# Nanobody design against ribonuclease P protein component 1

The target is ribonuclease P protein component 1 from the TACK group of archaea, a subunit of the enzyme that trims precursor tRNAs. The sequence used may cover just one domain.

Target sequence: MIKTFVSTIGSRMKIIWSPNKSQIGIEGVIIDDTKNTLVIMDDKGAIYRIGKKGCLFEIKIGNKILKVSGDDLLGDYVRRLEKI

Starting nanobody: QVQLVESGGGLVQTGGSLRLSCAASGRLSSRYTIGWFRQAPGKEREFVSSIFLRGGITFYANSVKGRFTISRDNAKNTVYLQMNSLKAEDTAVYYCAAGLLFSSSVTDSESYHYWGQGTQVTVSS

The predicted pose of the binder on its target:
């Protein structure tokens, strides 16, 4: 129950800012959420492994679109729950 | 080590439906992606559909969107491909494949490390 509440998997995401400028604007659905990365798939099936640190994301969670710092997403679901 | 066995192929009329099954033996962790590919005679193997076992996220080739549905039964370690509104161009050998995606695309057959033997689907007028 708690794990699914903080899960980003299945949400659409857009990279607003990244230390790697080539990643800015990449958009897709989150298919995996690891300690240090988000893995997304775009509309063409391309897979991007995105480091969380230093990034700013726009993530649709439920019916809301949120701007989320990648630093606030570091760690797995359990760690993020404990932080809240 | 994972073994994949496809079943459910056969002969069906245009406009008909068929459901393929991909049964996995061995441990198929949630980190795997299961894909369906197909190969018609004289053509290259092409991507059909995939499901990411973590989260159940699906993806479809444009040629099958709206007609095919990929799904899984966690209890039976089995992935299904429901094929509706079948057309002659869907005639092919269908392969089930499993991989841990390290490549740049879910549609790239080289991202899949385990493959079944294939099941024939024939769509006739």

The site lies mainly on target strands spanning Val29 to Asp33 and Val39 to Arg49, with Ile9 and Gly10 alongside. The nanobody meets it through CDR2 and CDR3. Numbering is sequential along each chain, with no antibody scheme applied.

All structures and binding effects here come from computation, not experiment. Each variant is made from and compared with the baseline, the best design up to that point.

## CDR2 and the CDR3 edge

Predicted binding is impaired by Thr58Phe with Ser103Thr. Binder Thr58 only grazes target Met41, and binder Ser103 grazes target Ile47. The variant has no reliable pose, and these faint contacts do not reveal which replacement is responsible.

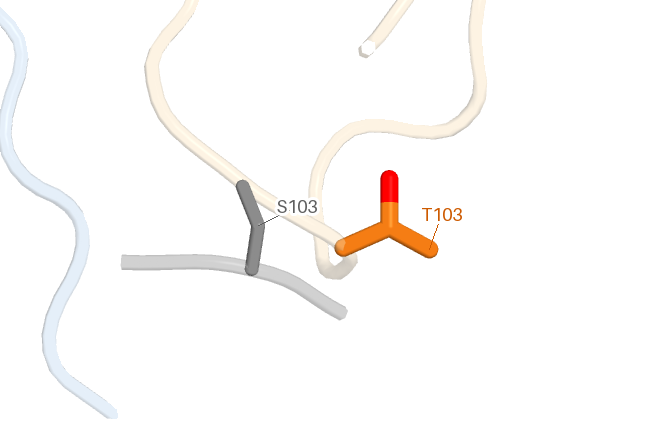
Ser103Thr, with the old side chain gray and the new one orange; target residues, blue in close-ups, are too distant to appear. Throughout, dashed lines are the polar contacts of just the one model drawn; the text follows the consensus of the predictions, so the two can differ.

Arg54Tyr is expected to leave the binder far looser than the baseline. In CDR2, binder Arg54 rests against target Ile9 and forms a salt bridge with target Asp32. Tyrosine offers bulk but no positive charge, which may explain why no convincing pose emerges.

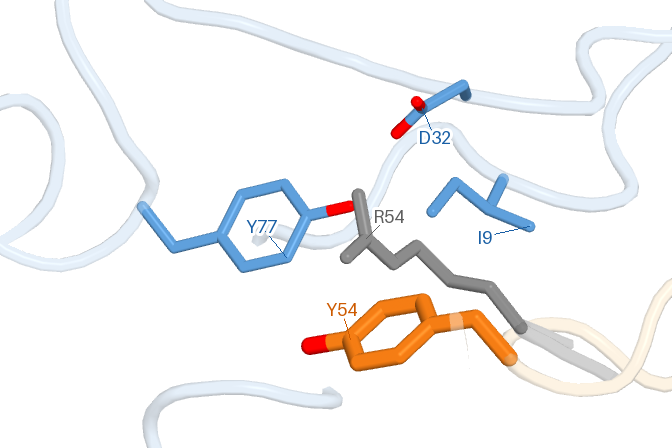
Arg54Tyr laid onto the earlier pose, with target Ile9, Asp32 and Tyr77.

Ser103Glu with His113Ala, both in CDR3, counts as a predicted gain for binding. Binder Glu103 lies against target Arg49, whereas serine only brushed target Ile47. An acid plausibly suits that basic neighbor, although no salt bridge is seen. Position 113 has no stable contact before or after, but its share cannot be separated. Both replacements enter the baseline.

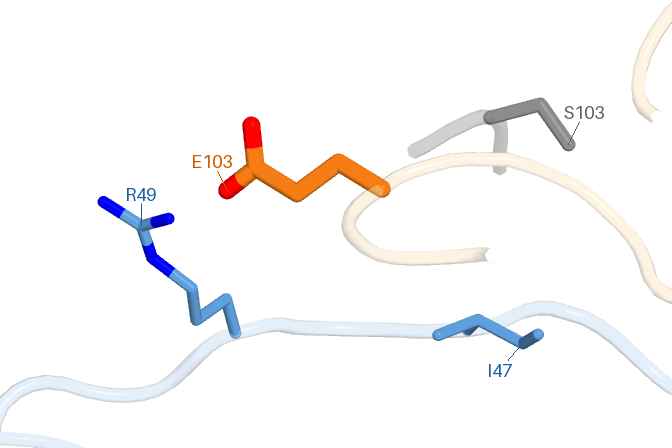
Ser103Glu, with the old binder laid onto the new pose, beside target Ile47 and Arg49.

What Phe52Val with Ile57Leu does to modelled binding is reduce it sharply. In the baseline, binder Phe52 covers target Ile31, Met41 and Ile47, and binder Ile57 also leans on Ile31. The variant cannot be placed with confidence. Both new residues are hydrophobic, so altered shape is a possible cause, though either could be responsible.

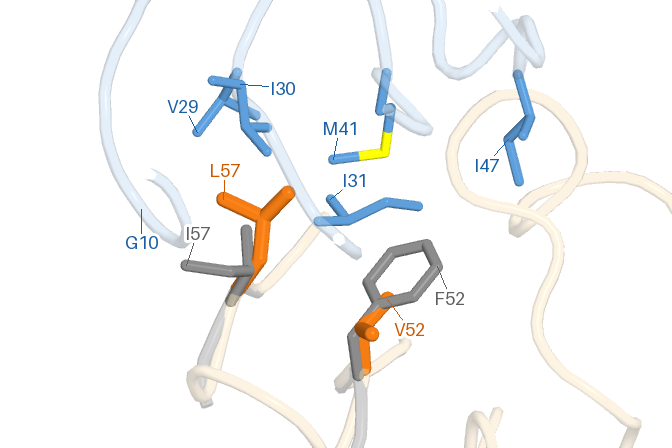
Phe52Val and Ile57Leu laid onto the earlier pose, with target residues including Ile31, Met41 and Ile47.

Arg54Gly produces much looser predicted binding, with no dependable pose. Glycine has no side chain to reach target Ile9 or pair with target Asp32. Since tyrosine also fares badly here, the missing charge looks like the common factor.

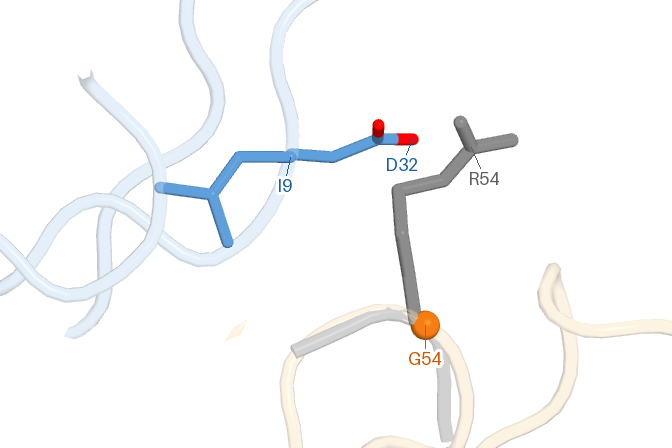
Arg54Gly laid onto the earlier pose, with target Ile9 and Asp32.

## The CDR3 backbone and its neighbors

Computed binding is severely impaired by Val106Phe. Binder Val106 fits against target Met41 and Gly45, and its backbone hydrogen-bonds to that of Gly45. The variant yields no trustworthy pose, perhaps because a ring is too large where the two main chains come so close.

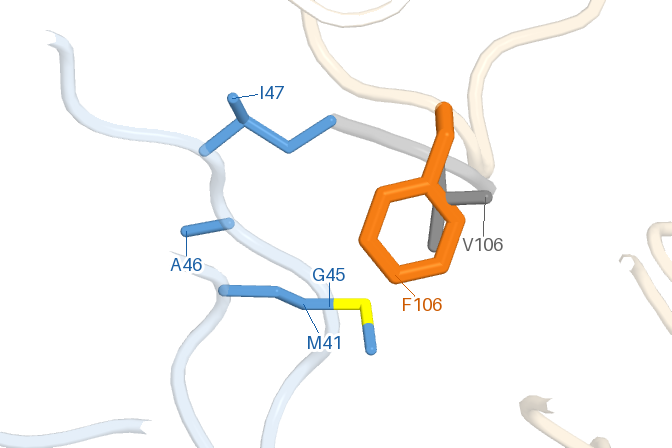
Val106Phe laid onto the earlier pose, with target Met41, Gly45, Ala46 and Ile47.

Ser104Gly is expected to make the binder tighter than the baseline. Serine and glycine both form a backbone-to-backbone hydrogen bond with target Ile47, while binder Glu103 loses its contact with target Arg49. The contacts do not explain the gain, though glycine's flexibility may let the loop settle more comfortably. Gly104 is carried forward.

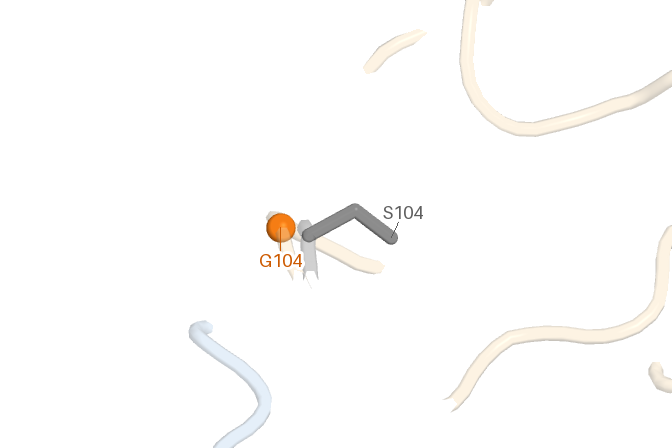
Ser104Gly, with no target residue near enough to be drawn.

Gly55Phe with Leu101Ala amounts to a large predicted loss for binding. Binder Gly55 in CDR2 skims target Ile9, and binder Leu101 in CDR3 sits against target Ile47. No reliable pose remains. The ring could crowd the interface, or the shorter alanine could give up useful hydrophobic contact.

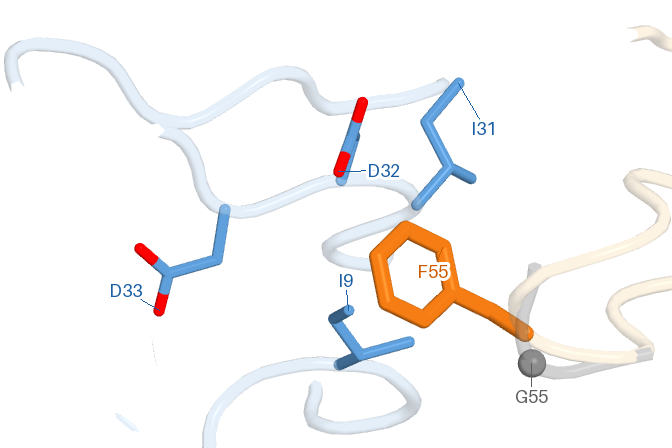
Gly55Phe laid onto the earlier pose, with target Ile9, Ile31, Asp32 and Asp33.

## The CDR2 face and peripheral positions

The modelled effect of Arg54Tyr with Phe59Thr is to reduce binding greatly. Binder Tyr54 touches target Ile9 and Gly10, but the salt bridge to Asp32 is gone. Binder Thr59 keeps phenylalanine's contacts with target Lys44 and Gly45 and loses Met41 and Asp43.

Elsewhere, binder Arg31 gains target Ile9, while binder Phe52 leaves target Ile47 and binder Ile57 leaves target Ile31. Arg54Tyr alone was very costly on an earlier baseline, so the cost of Phe59Thr is unknown.

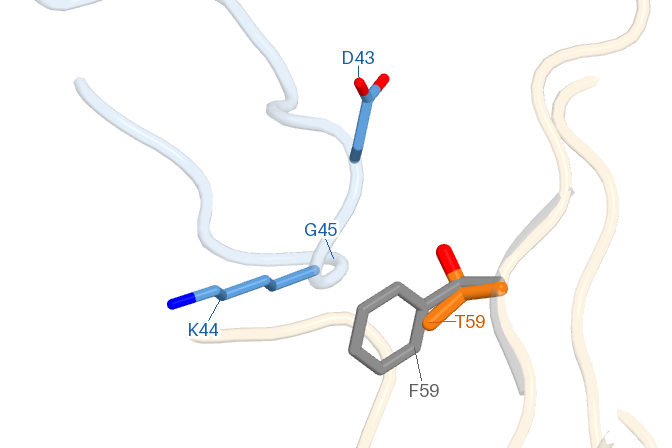
Phe59Thr, with the old binder laid onto the new pose, beside target Asp43, Lys44 and Gly45.

Gly55Ala produces about equivalent predicted binding. Binder Ala55 rests on target Ile31, where glycine only skimmed target Ile9. The methyl group apparently fits without adding much, and the baseline is unchanged.

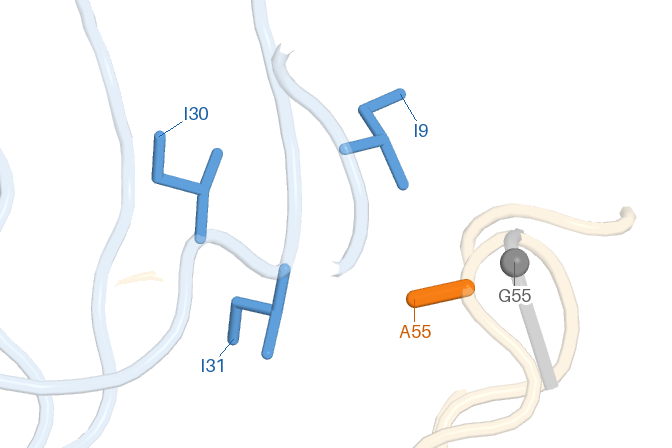
Gly55Ala with target Ile9, Ile30 and Ile31.

Computed binding is preserved under Phe52Thr. Binder Thr52 keeps target Ile31 but gives up Met41 and Ile47. New contacts may compensate, as binder Val106 reaches target Ile47 and binder Arg31 reaches target Asp32. The ring seems dispensable here, so its removal alone may not explain the earlier Phe52Val and Ile57Leu result. The baseline stays as it is.

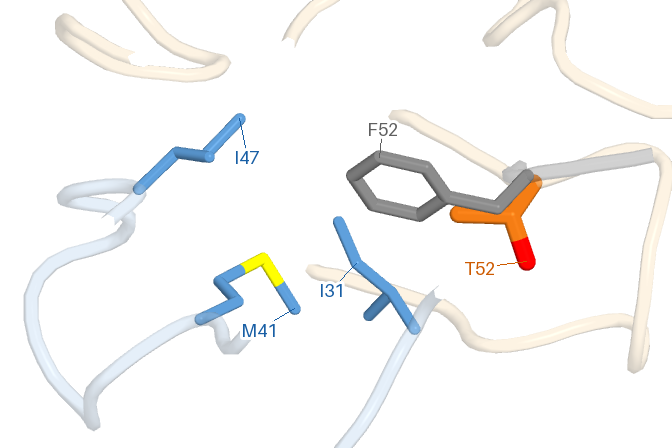
Phe52Thr with target Ile31, Met41 and Ile47.

Phe52Thr with Ser111Gln is predicted to bind more tightly than the baseline. Binder Thr52 again retains only target Ile31, and position 111 in CDR3 has no lasting target contact as either residue. Because Phe52Thr alone is neutral, the gain points to Gln111 or the combination, for reasons the contacts do not show. Both replacements are kept.

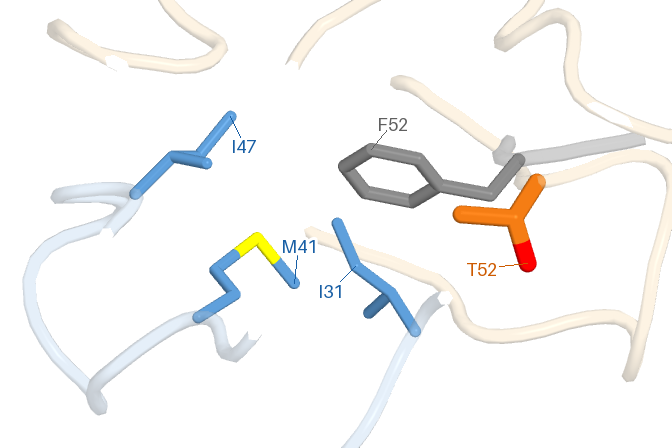
Phe52Thr in the paired variant, with target Ile31, Met41 and Ile47.

Gly55Ala, tried on this new baseline, is a predicted loss for binding. Binder Ala55 now just brushes target Ile9 and Gly10. Binder Ile57 loses target Gly10, binder Phe59 loses target Asp43, and binder Ser105 loses its hydrogen bond to the target Gly45 backbone. A methyl group that was tolerated earlier seems to shift the fit in this setting.

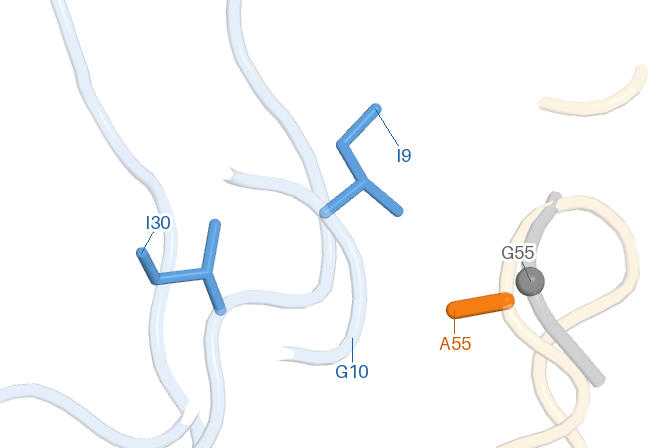
Gly55Ala with target Ile9, Gly10 and Ile30.

Leu100Lys does essentially nothing to modelled binding. Neither residue at this CDR3 position makes a steady target contact, which may be why a charge is tolerated. The replacement is not adopted.

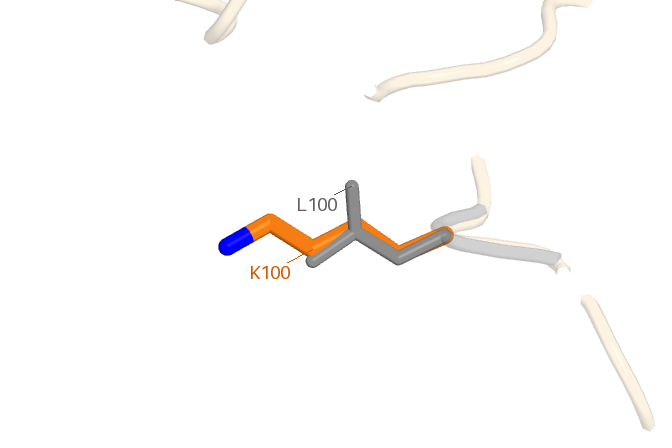
Leu100Lys, with no target residue close enough to appear.

Thr58Val produces predicted binding on par with the baseline. Both binder residues only graze target Met41. They are similar in shape, and the hydroxyl appears to matter little. Thr58 stays.

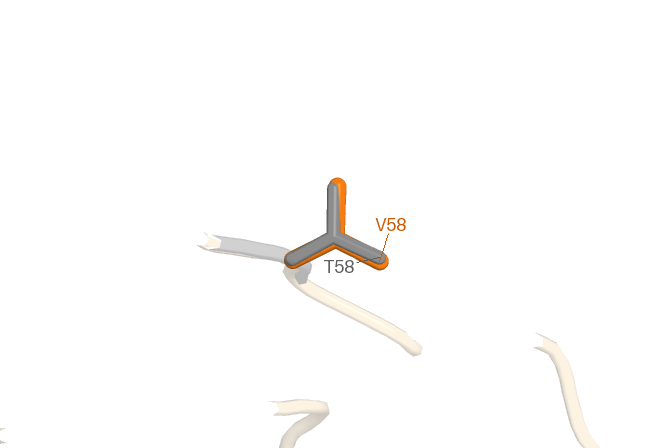
Thr58Val, with no target residue within drawing range.

## The hydrophobic strands and CDR1

Predicted binding is heavily impaired by Ile57Lys with Gly104Arg. Binder Ile57 lies across target Gly10, Val29 and Ile31, while binder Gly104 pairs with the backbone of target Ile47. The variant has no credible pose. Lysine may put a charge on a hydrophobic surface, and arginine may crowd the backbone pairing, but the two effects cannot be told apart.

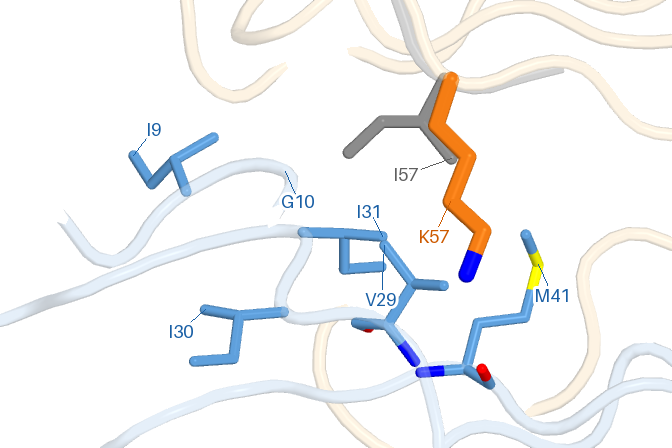
Ile57Lys laid onto the earlier pose, with target residues including Gly10, Val29 and Ile31.

Tyr32Arg with Gly55Ala is expected to leave the binder looser than the baseline. Binder position 32 in CDR1 has no stable contact before or after, and binder Ala55 lightly touches target Ile9, Ile30 and Ile31. Binder Arg31 gains a salt bridge with target Asp76 and binder Val106 reaches target Ile47, while binder Ile57 loses target Gly10. Gly55Ala alone is already unfavorable on this baseline, so Tyr32Arg need not be the cause.

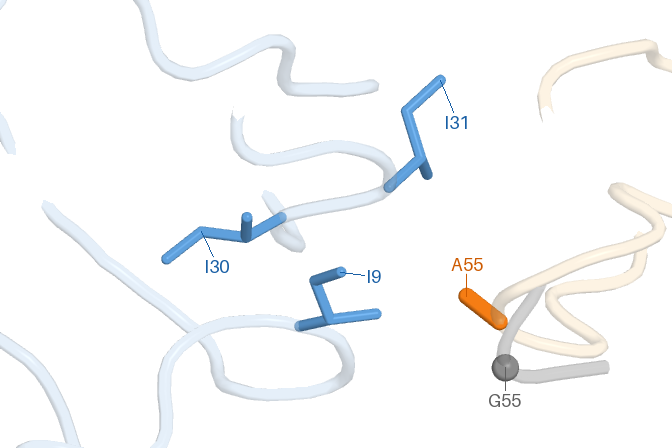
Gly55Ala with target Ile9, Ile30 and Ile31.

## The whole interface

The best design carries Phe52Thr, Ser103Glu, Ser104Gly, Ser111Gln and His113Ala. Its predicted binding is far better than that of the starting nanobody, with moderate confidence in the modelled interface.

Final nanobody: QVQLVESGGGLVQTGGSLRLSCAASGRLSSRYTIGWFRQAPGKEREFVSSITLRGGITFYANSVKGRFTISRDNAKNTVYLQMNSLKAEDTAVYYCAAGLLFEGSVTDSEQYAYWGQGTQVTVSS

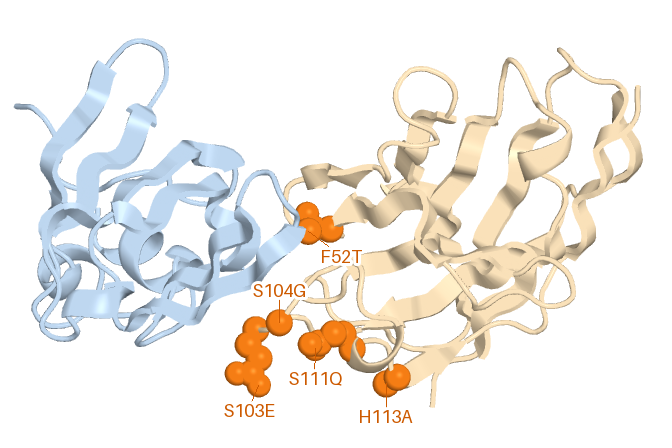
The final complex, with the target pale blue, the binder pale orange and side chains that differ from the start as orange spheres.

The predictions favor positive charge facing target Asp32. Binder Arg54 forms a salt bridge there, as does binder Arg31 in the final design, and Arg54 has the clearest support from single replacements.

They also favor a close CDR3 approach, with binder Gly104, Ser105 and Val106 hydrogen-bonding to the backbone of target Ile47 and Gly45. Glycine is preferred at 104 and compact valine at 106. Binder Ile57, Phe59 and Leu101 supply hydrophobic cover over target Val29, Ile31, Met41 and Ile47, though none is tested alone, and threonine suffices at 52. Binder Phe102 lies against target Arg49.

The changes to avoid, by these predictions, are removing the charge at binder position 54, placing a ring at 106 and, in the final setting, enlarging Gly55 even to alanine.